# Tuning a nanobody against an acyl carrier protein

The starting design is a 125-residue nanobody that lays its CDR3 loop across a mostly helical surface of an acyl carrier protein from Bacillales, with CDR1 alongside. Every structure and binding effect described here is computed; none is measured.

Target sequence: MERLKKIIQDLCFQTQEINENTSLLTDLGFDSLQILRLLVEIENEYKFKISYDSIDYEIFNKYGELEAYVTSKIQS

Starting nanobody: QVQLVESGGGSVQAGGSLRLSCAASGKTSSLDAMGWFRQAPGKEREGVAALSTNGGNTYYADSVKGRFTVSLDNAKNTVYLQMNSLKPEDTALYYCAAGLVLVSGGEVYWPWFYWGQGTQVTVSA

Here is the predicted structure of the unmutated complex.
């Protein structure tokens, strides 16, 4: 999932290390526009649609959950 | 990381008014939504009102429209709920919440990440 970390780093203009406990909100400072851009970039990179009304938004508060979510979508 | 403290709850007679306050502190800079939920005994928690910090999006449950007003003091990171024309069915534990507002495809989504402890509102007939 190095591409996913790269997408995140590019959107926040930061190169700090992302680990499973990194919060996009409080550690990387993503706002609502950056979250929306991230979701679009994930859809484009990994070729699946994200359902905004069914997603577990905790994935933005813990990177390990975001990575697991994306992995589950590309494996199904 | 983010703490929410509610105040202003209490007991009133039907037709009365109360104003709830919720002060947010901690790492709040990325959050752009604040809102109010309530839960009555034996019922599921329901959304009452929500507001984006830029004032561009608001939400009210149908049951409170025209009676409740949500407002925000950005300088104090404090959201308010003005409750007028209170009814016994408004009796509940009221929770403050903080999160994001996401607008996509003409739809508005409110992911909530942080919650207060709740403040009791009791409305007697």
């Amino acid at each position: 999932m190095e591409r996913l970390k790269k997408i995140i780093q590019d959107l926040c203009f930061q190169t700090q290390e992302i680990n499973e406990n990194t919060s996009l909100l409080t550690d990387l400072g993503f706002d609502s526009l950056q979250i929306l851009r991230l979701l679009v970039e994930i859809e484009n990179e990994y070729k699946f649609k994200i359902s905004y009304d069914s997603i577990d938004y905790e994935i933005f508060n813990k990177y390990g959950e975001l990575e697991a979510y994306v992995t589950s979508k590309i494996q199904s | 990381q983010v703490q929410l403290v509610e105040s202003g709850g209490g007991s009133v007679q039907a037709g009365g008014s109360l104003r709830l306050s919720c002060a947010a502190s901690g790492k709040t800079s990325s959050l752009d939504a604040m809102g109010w939920f309530r839960q009555a005994p034996g019922k599921e928690r329901e959304g009452v009102a929500a507001l984006s910090t830029n004032g561009g999006n608001t939400y009210y449950a149908d049951s409170v429209k025209g009676r409740f007003t949500v407002s925000l003091d950005n300088a104090k990171n404090t959201v308010y709920l003005q409750m007028n024309s209170l009814k016994p069915e408004d009796t509940a534990l009221y929770y403050c919440a903080a999160g994001l507002v996401l607008v996509s495809g003409g739809e508005v989504y409110w992911p909530w990440f942080y919650w207060g402890q709740g403040t009791q509102v009791t409305v007697s007939a």

Numbering runs sequentially along each chain, without an antibody scheme, and substitutions always refer to the nanobody.

In CDR3, L102 rests against the target's S32, I35, L36 and Y57. The nanobody's S104, Y109, P111 and F113 continue across a surface that includes target tyrosines Y52 and Y57. Its D32 side chain and V101 backbone both hydrogen-bond to target S32. Each trial modifies the working design, the best one so far.

## Y109L/P111L

In CDR3, Y109 lies against target Y52 and D53, and P111 against target Y57. Replacing both with leucine is strongly disfavored by the calculation. No reliable binding pose emerges, perhaps because the pair removes both an aromatic face and a proline that shapes the loop.

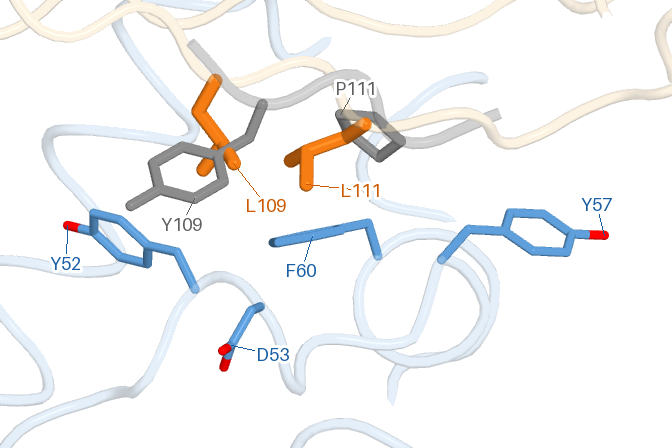
Y109L/P111L near target Y52, D53, Y57 and F60, with old side chains in gray, new ones in orange and target residues in blue. Here and below, any dashes link polar atoms that lie close in one sampled model; some don't hold up in repeat predictions, and the text doesn't count them.

## S30G/L102I

S30 in CDR1 hydrogen-bonds to the backbone of target L25 and touches target G29, while L102 contacts target S32, I35, L36 and Y57. The pair is predicted to be advantageous and becomes the working design.

G30 only grazes target residues 29–32, and I102 meets target S32, I35 and Y52. Nanobody K27 gains a salt bridge to target D27. Nanobody D32 adds a hydrogen bond to the target's S32 backbone, despite nearing the like-charged D31, while F113 loses target F60. Glycine may let CDR1 settle closer, though either substitution could be responsible.

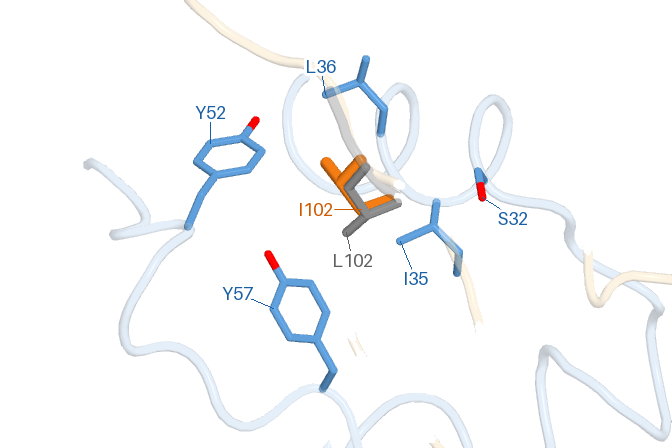
L102I beside target S32, I35, L36, Y52 and Y57.

## S29D/D32K

Nanobody S29 brushes target G29, and D32 bonds to the side chain and backbone of target S32. The calculation strongly disfavors the pair and finds no dependable pose. Lysine might seem a good partner for the target's acidic D31, but it cannot accept hydrogen bonds as aspartate does. The new acid at position 29 may also contribute.

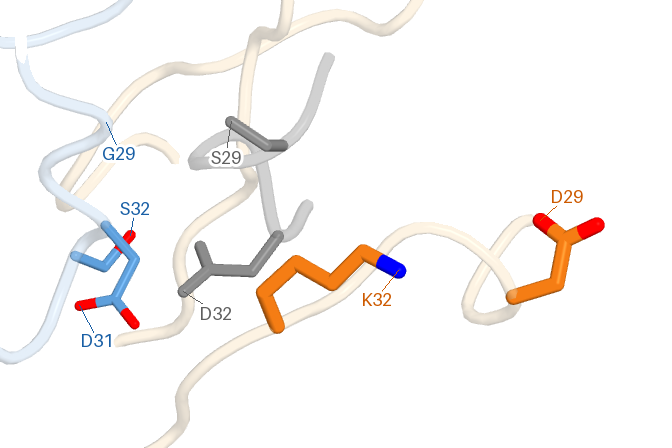
S29D/D32K near target G29, D31 and S32.

## S29Q/G30V

Both CDR1 residues make only light contact, S29 with target G29 and G30 with target residues 29–32. Enlarging them is predicted to be very damaging. The nanobody has no settled pose, possibly because branched valine needs more room than this spot offers.

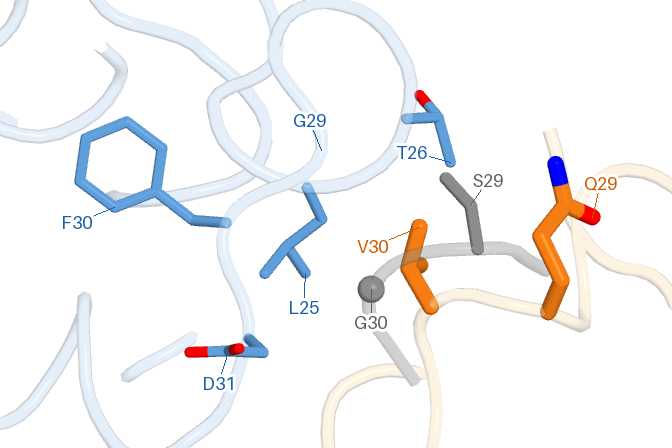
S29Q/G30V with target L25, T26, G29, F30 and D31.

## Y109F/Y114F

Two tyrosines lose their hydroxyls: Y109, against target Y52 and D53, and Y114, which now hydrogen-bonds to target N61. The pair is predicted to be tolerated, with no real gain, so the working design stays. F109 keeps the same partners, and F114 trades its hydrogen bond for contact with target T26. Neither hydroxyl appears essential.

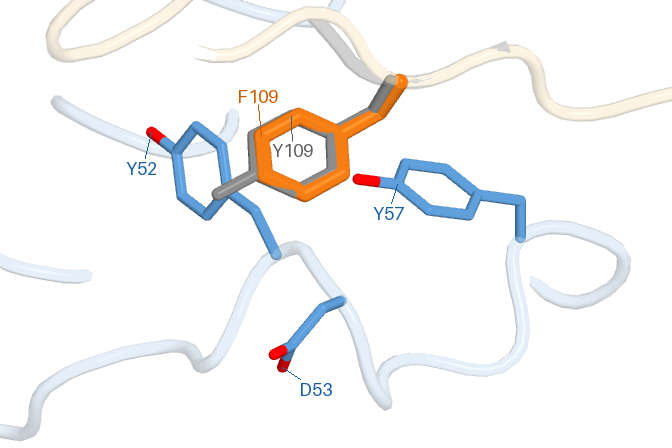
Y109F beside target Y52, D53 and Y57.

## G30L/Y109F

G30 skims target residues 29–32, and Y109 leans on target Y52 and D53. This combination is heavily disfavored by the calculation, leaving no credible pose. Since F109 is tolerated in the previous trial, suspicion falls on L30, which probably crowds the target loop.

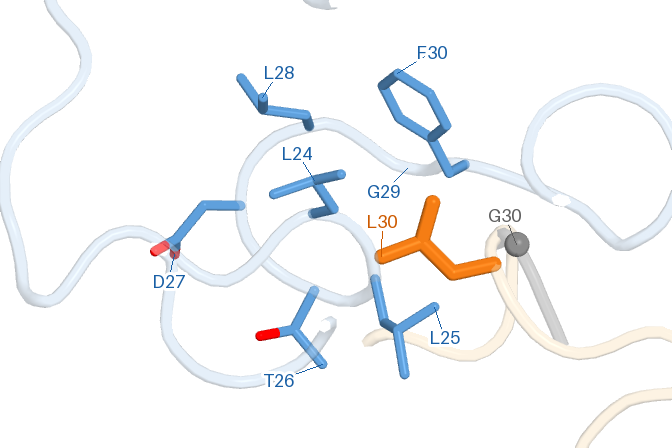
G30L laid onto the earlier pose, beside target residues L24 through F30.

## P111L/Y114S

P111 contacts target Y57, and Y114 bonds to target N61. The predicted damage from replacing them is large, and no convincing pose remains. That hydrogen bond already looks dispensable, so the proline is the likelier cause, although losing the ring at 114 could matter too.

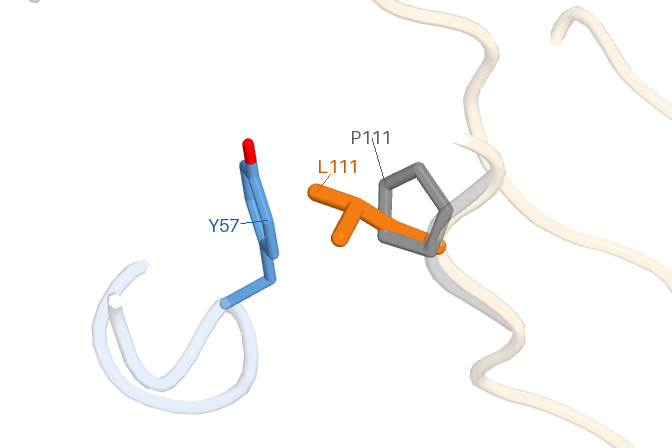
P111L laid onto the earlier pose, next to target Y57.

## K27L/V101E

K27 in CDR1 touches target T26 and pairs with D27, while V101 in CDR3 bonds through its backbone to target S32. The calculation comes out firmly against these substitutions and cannot place the nanobody reliably. Leucine cannot form the salt bridge, and glutamate may bring unwelcome charge near target D31; their effects cannot be separated.

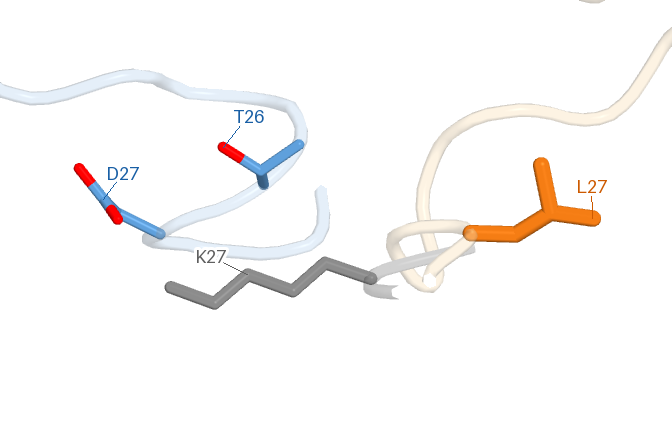
K27L laid onto the earlier pose, near target T26 and D27.

## I102L/P111L

I102, against target S32, I35 and Y52, returns to leucine, and P111, against target Y57, also becomes leucine. The result is predicted to be very damaging.

L111 still touches target Y57, but L102 loses Y52, and nanobody D32 loses its bond to the target's S32 backbone. Every variant carrying P111L has fared badly, suggesting that proline supports the loop's shape, though it is never changed alone.

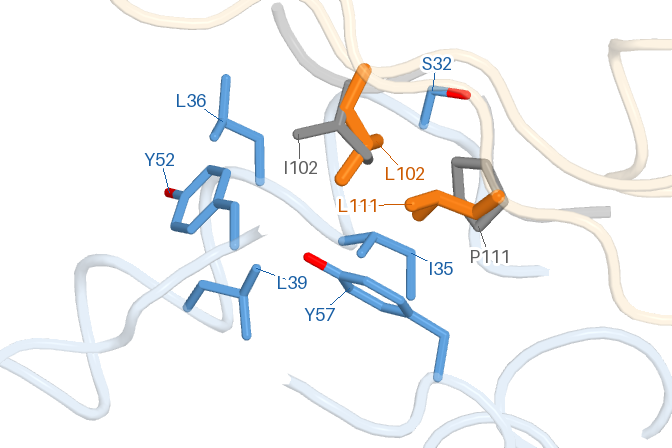
I102L/P111L among target S32, I35, L36, L39, Y52 and Y57.

## D32L/V103F

Nanobody D32 hydrogen-bonds to target S32, and V103 in CDR3 just reaches target L36. The larger hydrophobic replacements are sharply disfavored by the calculation, with no trustworthy pose. Leucine's side chain cannot make those hydrogen bonds, and phenylalanine may not fit.

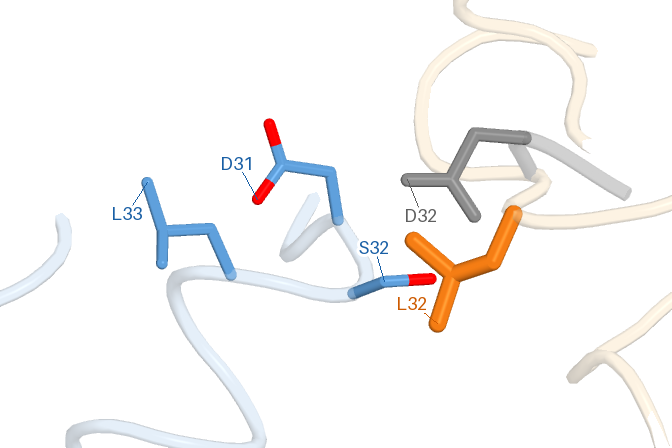
D32L laid onto the earlier pose, by target D31, S32 and L33.

## D32Y/S104I

Here D32, the partner of target S32, changes along with S104, which touches target Y52. A large penalty is predicted, and the pose becomes uncertain. Tyrosine can hydrogen-bond, but is probably too long to copy aspartate's geometry. Isoleucine's share is unknown.

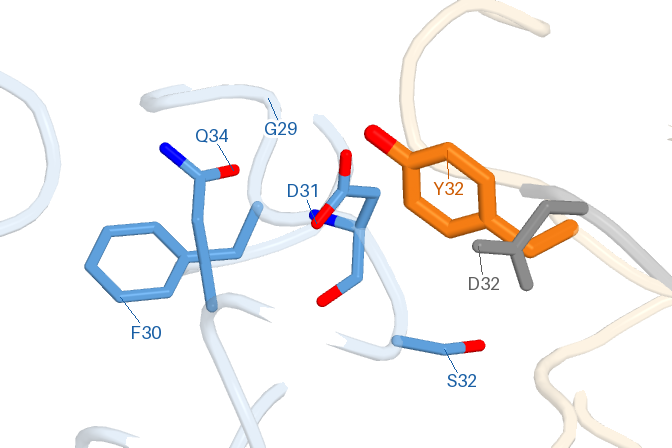
D32Y laid onto the earlier pose, with target G29, F30, D31, S32 and Q34.

## S29P/S104R

Nanobody S29 lightly touches target G29, and S104 sits against target Y52. The calculation favors this pair, which is carried forward.

R104 lies along target L36 and Y52 and forms a salt bridge with E43, while I102 gains target L36. P29 remains a glancing contact. Nanobody K27 loses target T26 and D27, and Y114 loses its bond to target N61. Arginine is the plausible driver, since its long stem can cover hydrophobic surface while its tip reaches an acid.

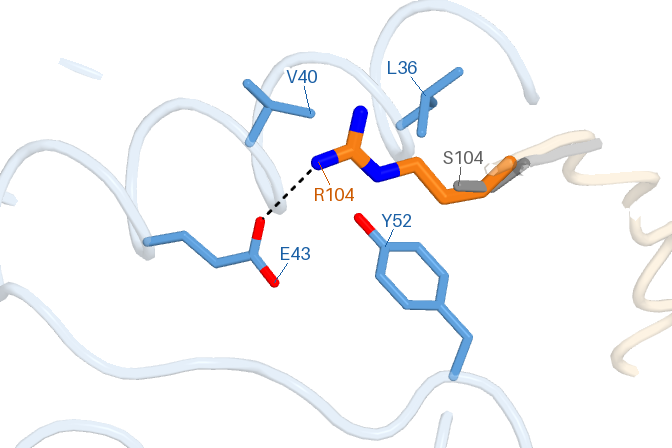
S104R with target L36, V40, E43 and Y52.

## D32P/L100P

Nanobody D32 bonds to target S32, and L100 in CDR3 covers target D31, S32 and I35. Two prolines here are predicted to be severely damaging. No clear pose survives, perhaps because they strip away contacts around target S32 and constrain both loops.

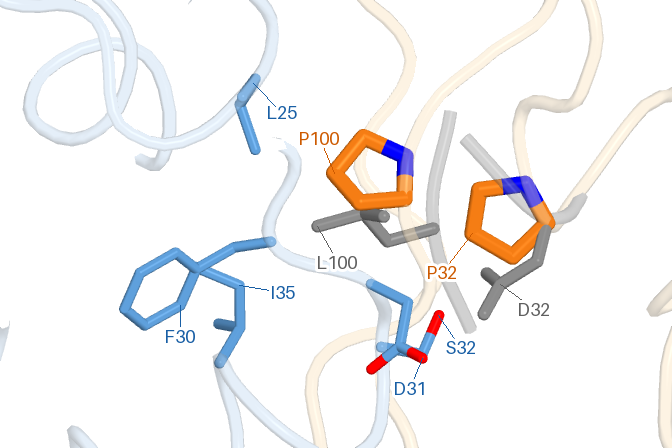
D32P/L100P laid onto the earlier pose, near target L25, F30, D31, S32 and I35.

## P29G/Y109F

P29 grazes target G29, and Y109 contacts target Y52 and D53. The calculation is essentially indifferent, and the working design is unchanged. Nanobody G29 brushes target L25, T26 and G29, F109 keeps its partners, and K27 regains its salt bridge to target D27. Proline at 29 thus seems unnecessary, which supports crediting R104 for the earlier gain.

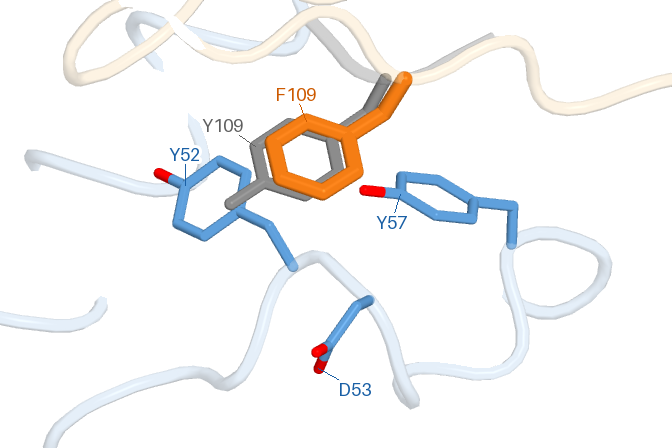
Y109F against target Y52, D53 and Y57.

## V101A/Y114T

V101 bonds through its backbone to target S32, and Y114 now only skims target T26 and N61. Shrinking both is predicted to be advantageous, giving a new working design. A101 keeps the backbone bond, and T114 makes no lasting target contact. These contacts do not explain the gain.

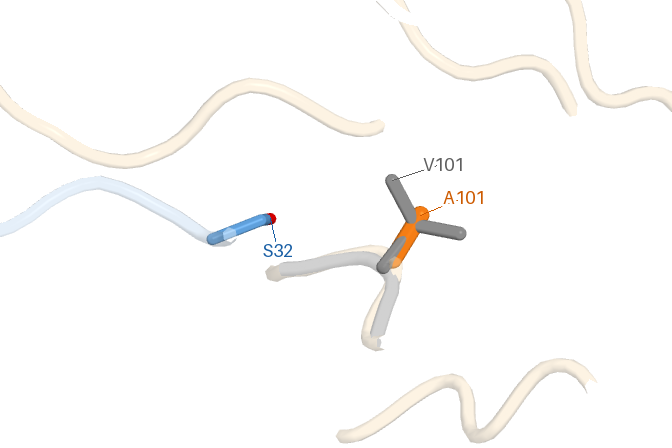
V101A beside target S32.

## Y109W/F113V

Y109 rests on target Y52 and D53, and F113 on target L25, Y57 and E58. The pair is strongly disfavored by the calculation. The nanobody adopts a different pose, in which W109 has no steady contact and V113 scarcely reaches target Y57. Tryptophan may be too bulky, valine too small, or both.

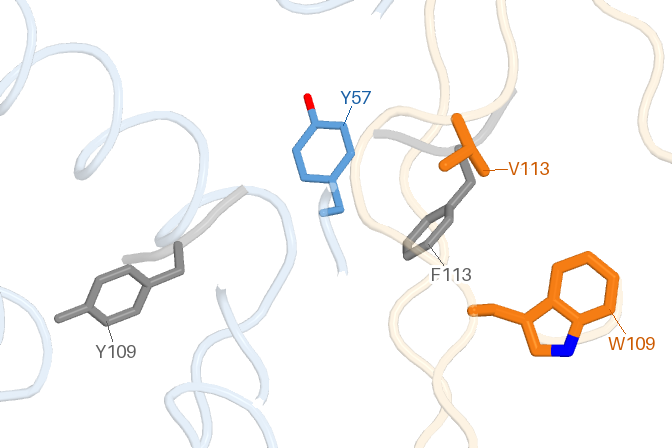
Y109W/F113V near target Y57, with the old binder laid onto the new pose.

## D32P/F113Y

Nanobody D32 holds target S32, while F113 covers target L25, Y57 and E58. The prediction is again one of heavy damage, without a reliable pose. Every variant lacking D32 shares this fate, so the added hydroxyl at 113 cannot be judged separately.

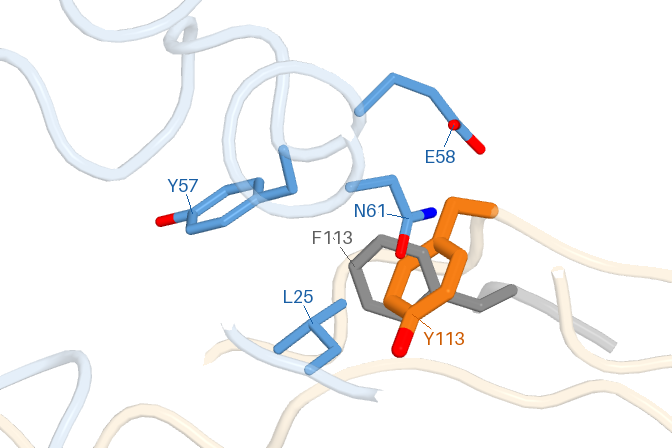
F113Y with target L25, Y57, E58 and N61.

## The resulting design

The best design carries S29P/S30G/V101A/L102I/S104R/Y114T. The calculation favors it by a wide margin over the start, with moderate confidence in the interface.

Final nanobody: QVQLVESGGGSVQAGGSLRLSCAASGKTPGLDAMGWFRQAPGKEREGVAALSTNGGNTYYADSVKGRFTVSLDNAKNTVYLQMNSLKPEDTALYYCAAGLAIVRGGEVYWPWFTWGQGTQVTVSA

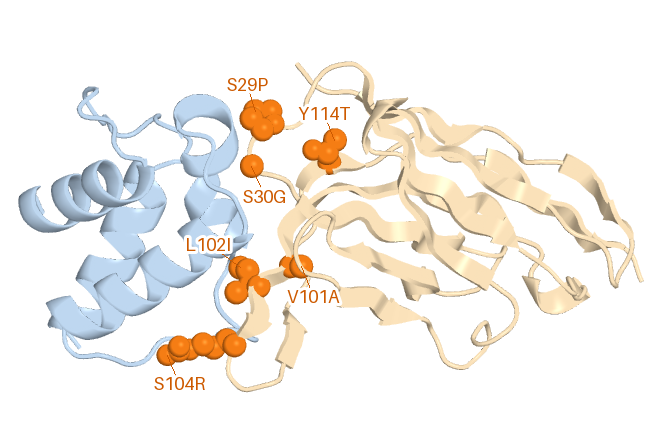
The whole final complex, with the target in pale blue, the nanobody in pale orange and side chains that differ from the start as orange spheres.

## What this target wants

The predictions favor a short hydrogen-bond acceptor facing target S32, supplied by nanobody D32 and backed by the backbone at 101, where alanine suffices. They favor aliphatic side chains at nanobody positions 100 and 102 over the patch around target I35, and arginine at 104 reaching past target L36 and Y52 to E43.

Around the target's tyrosines, the favored arrangement is tyrosine or phenylalanine at 109, proline at 111 and phenylalanine at 113. Position 30 does best small, while 29 accepts serine, proline or glycine, and 114 needs no target contact.

The calculations argue against replacing D32, adding bulk at 30, putting leucine at 111, or resizing the aromatic residues at 109 and 113 together. Because all substitutions come in pairs, these preferences for individual positions remain inferences.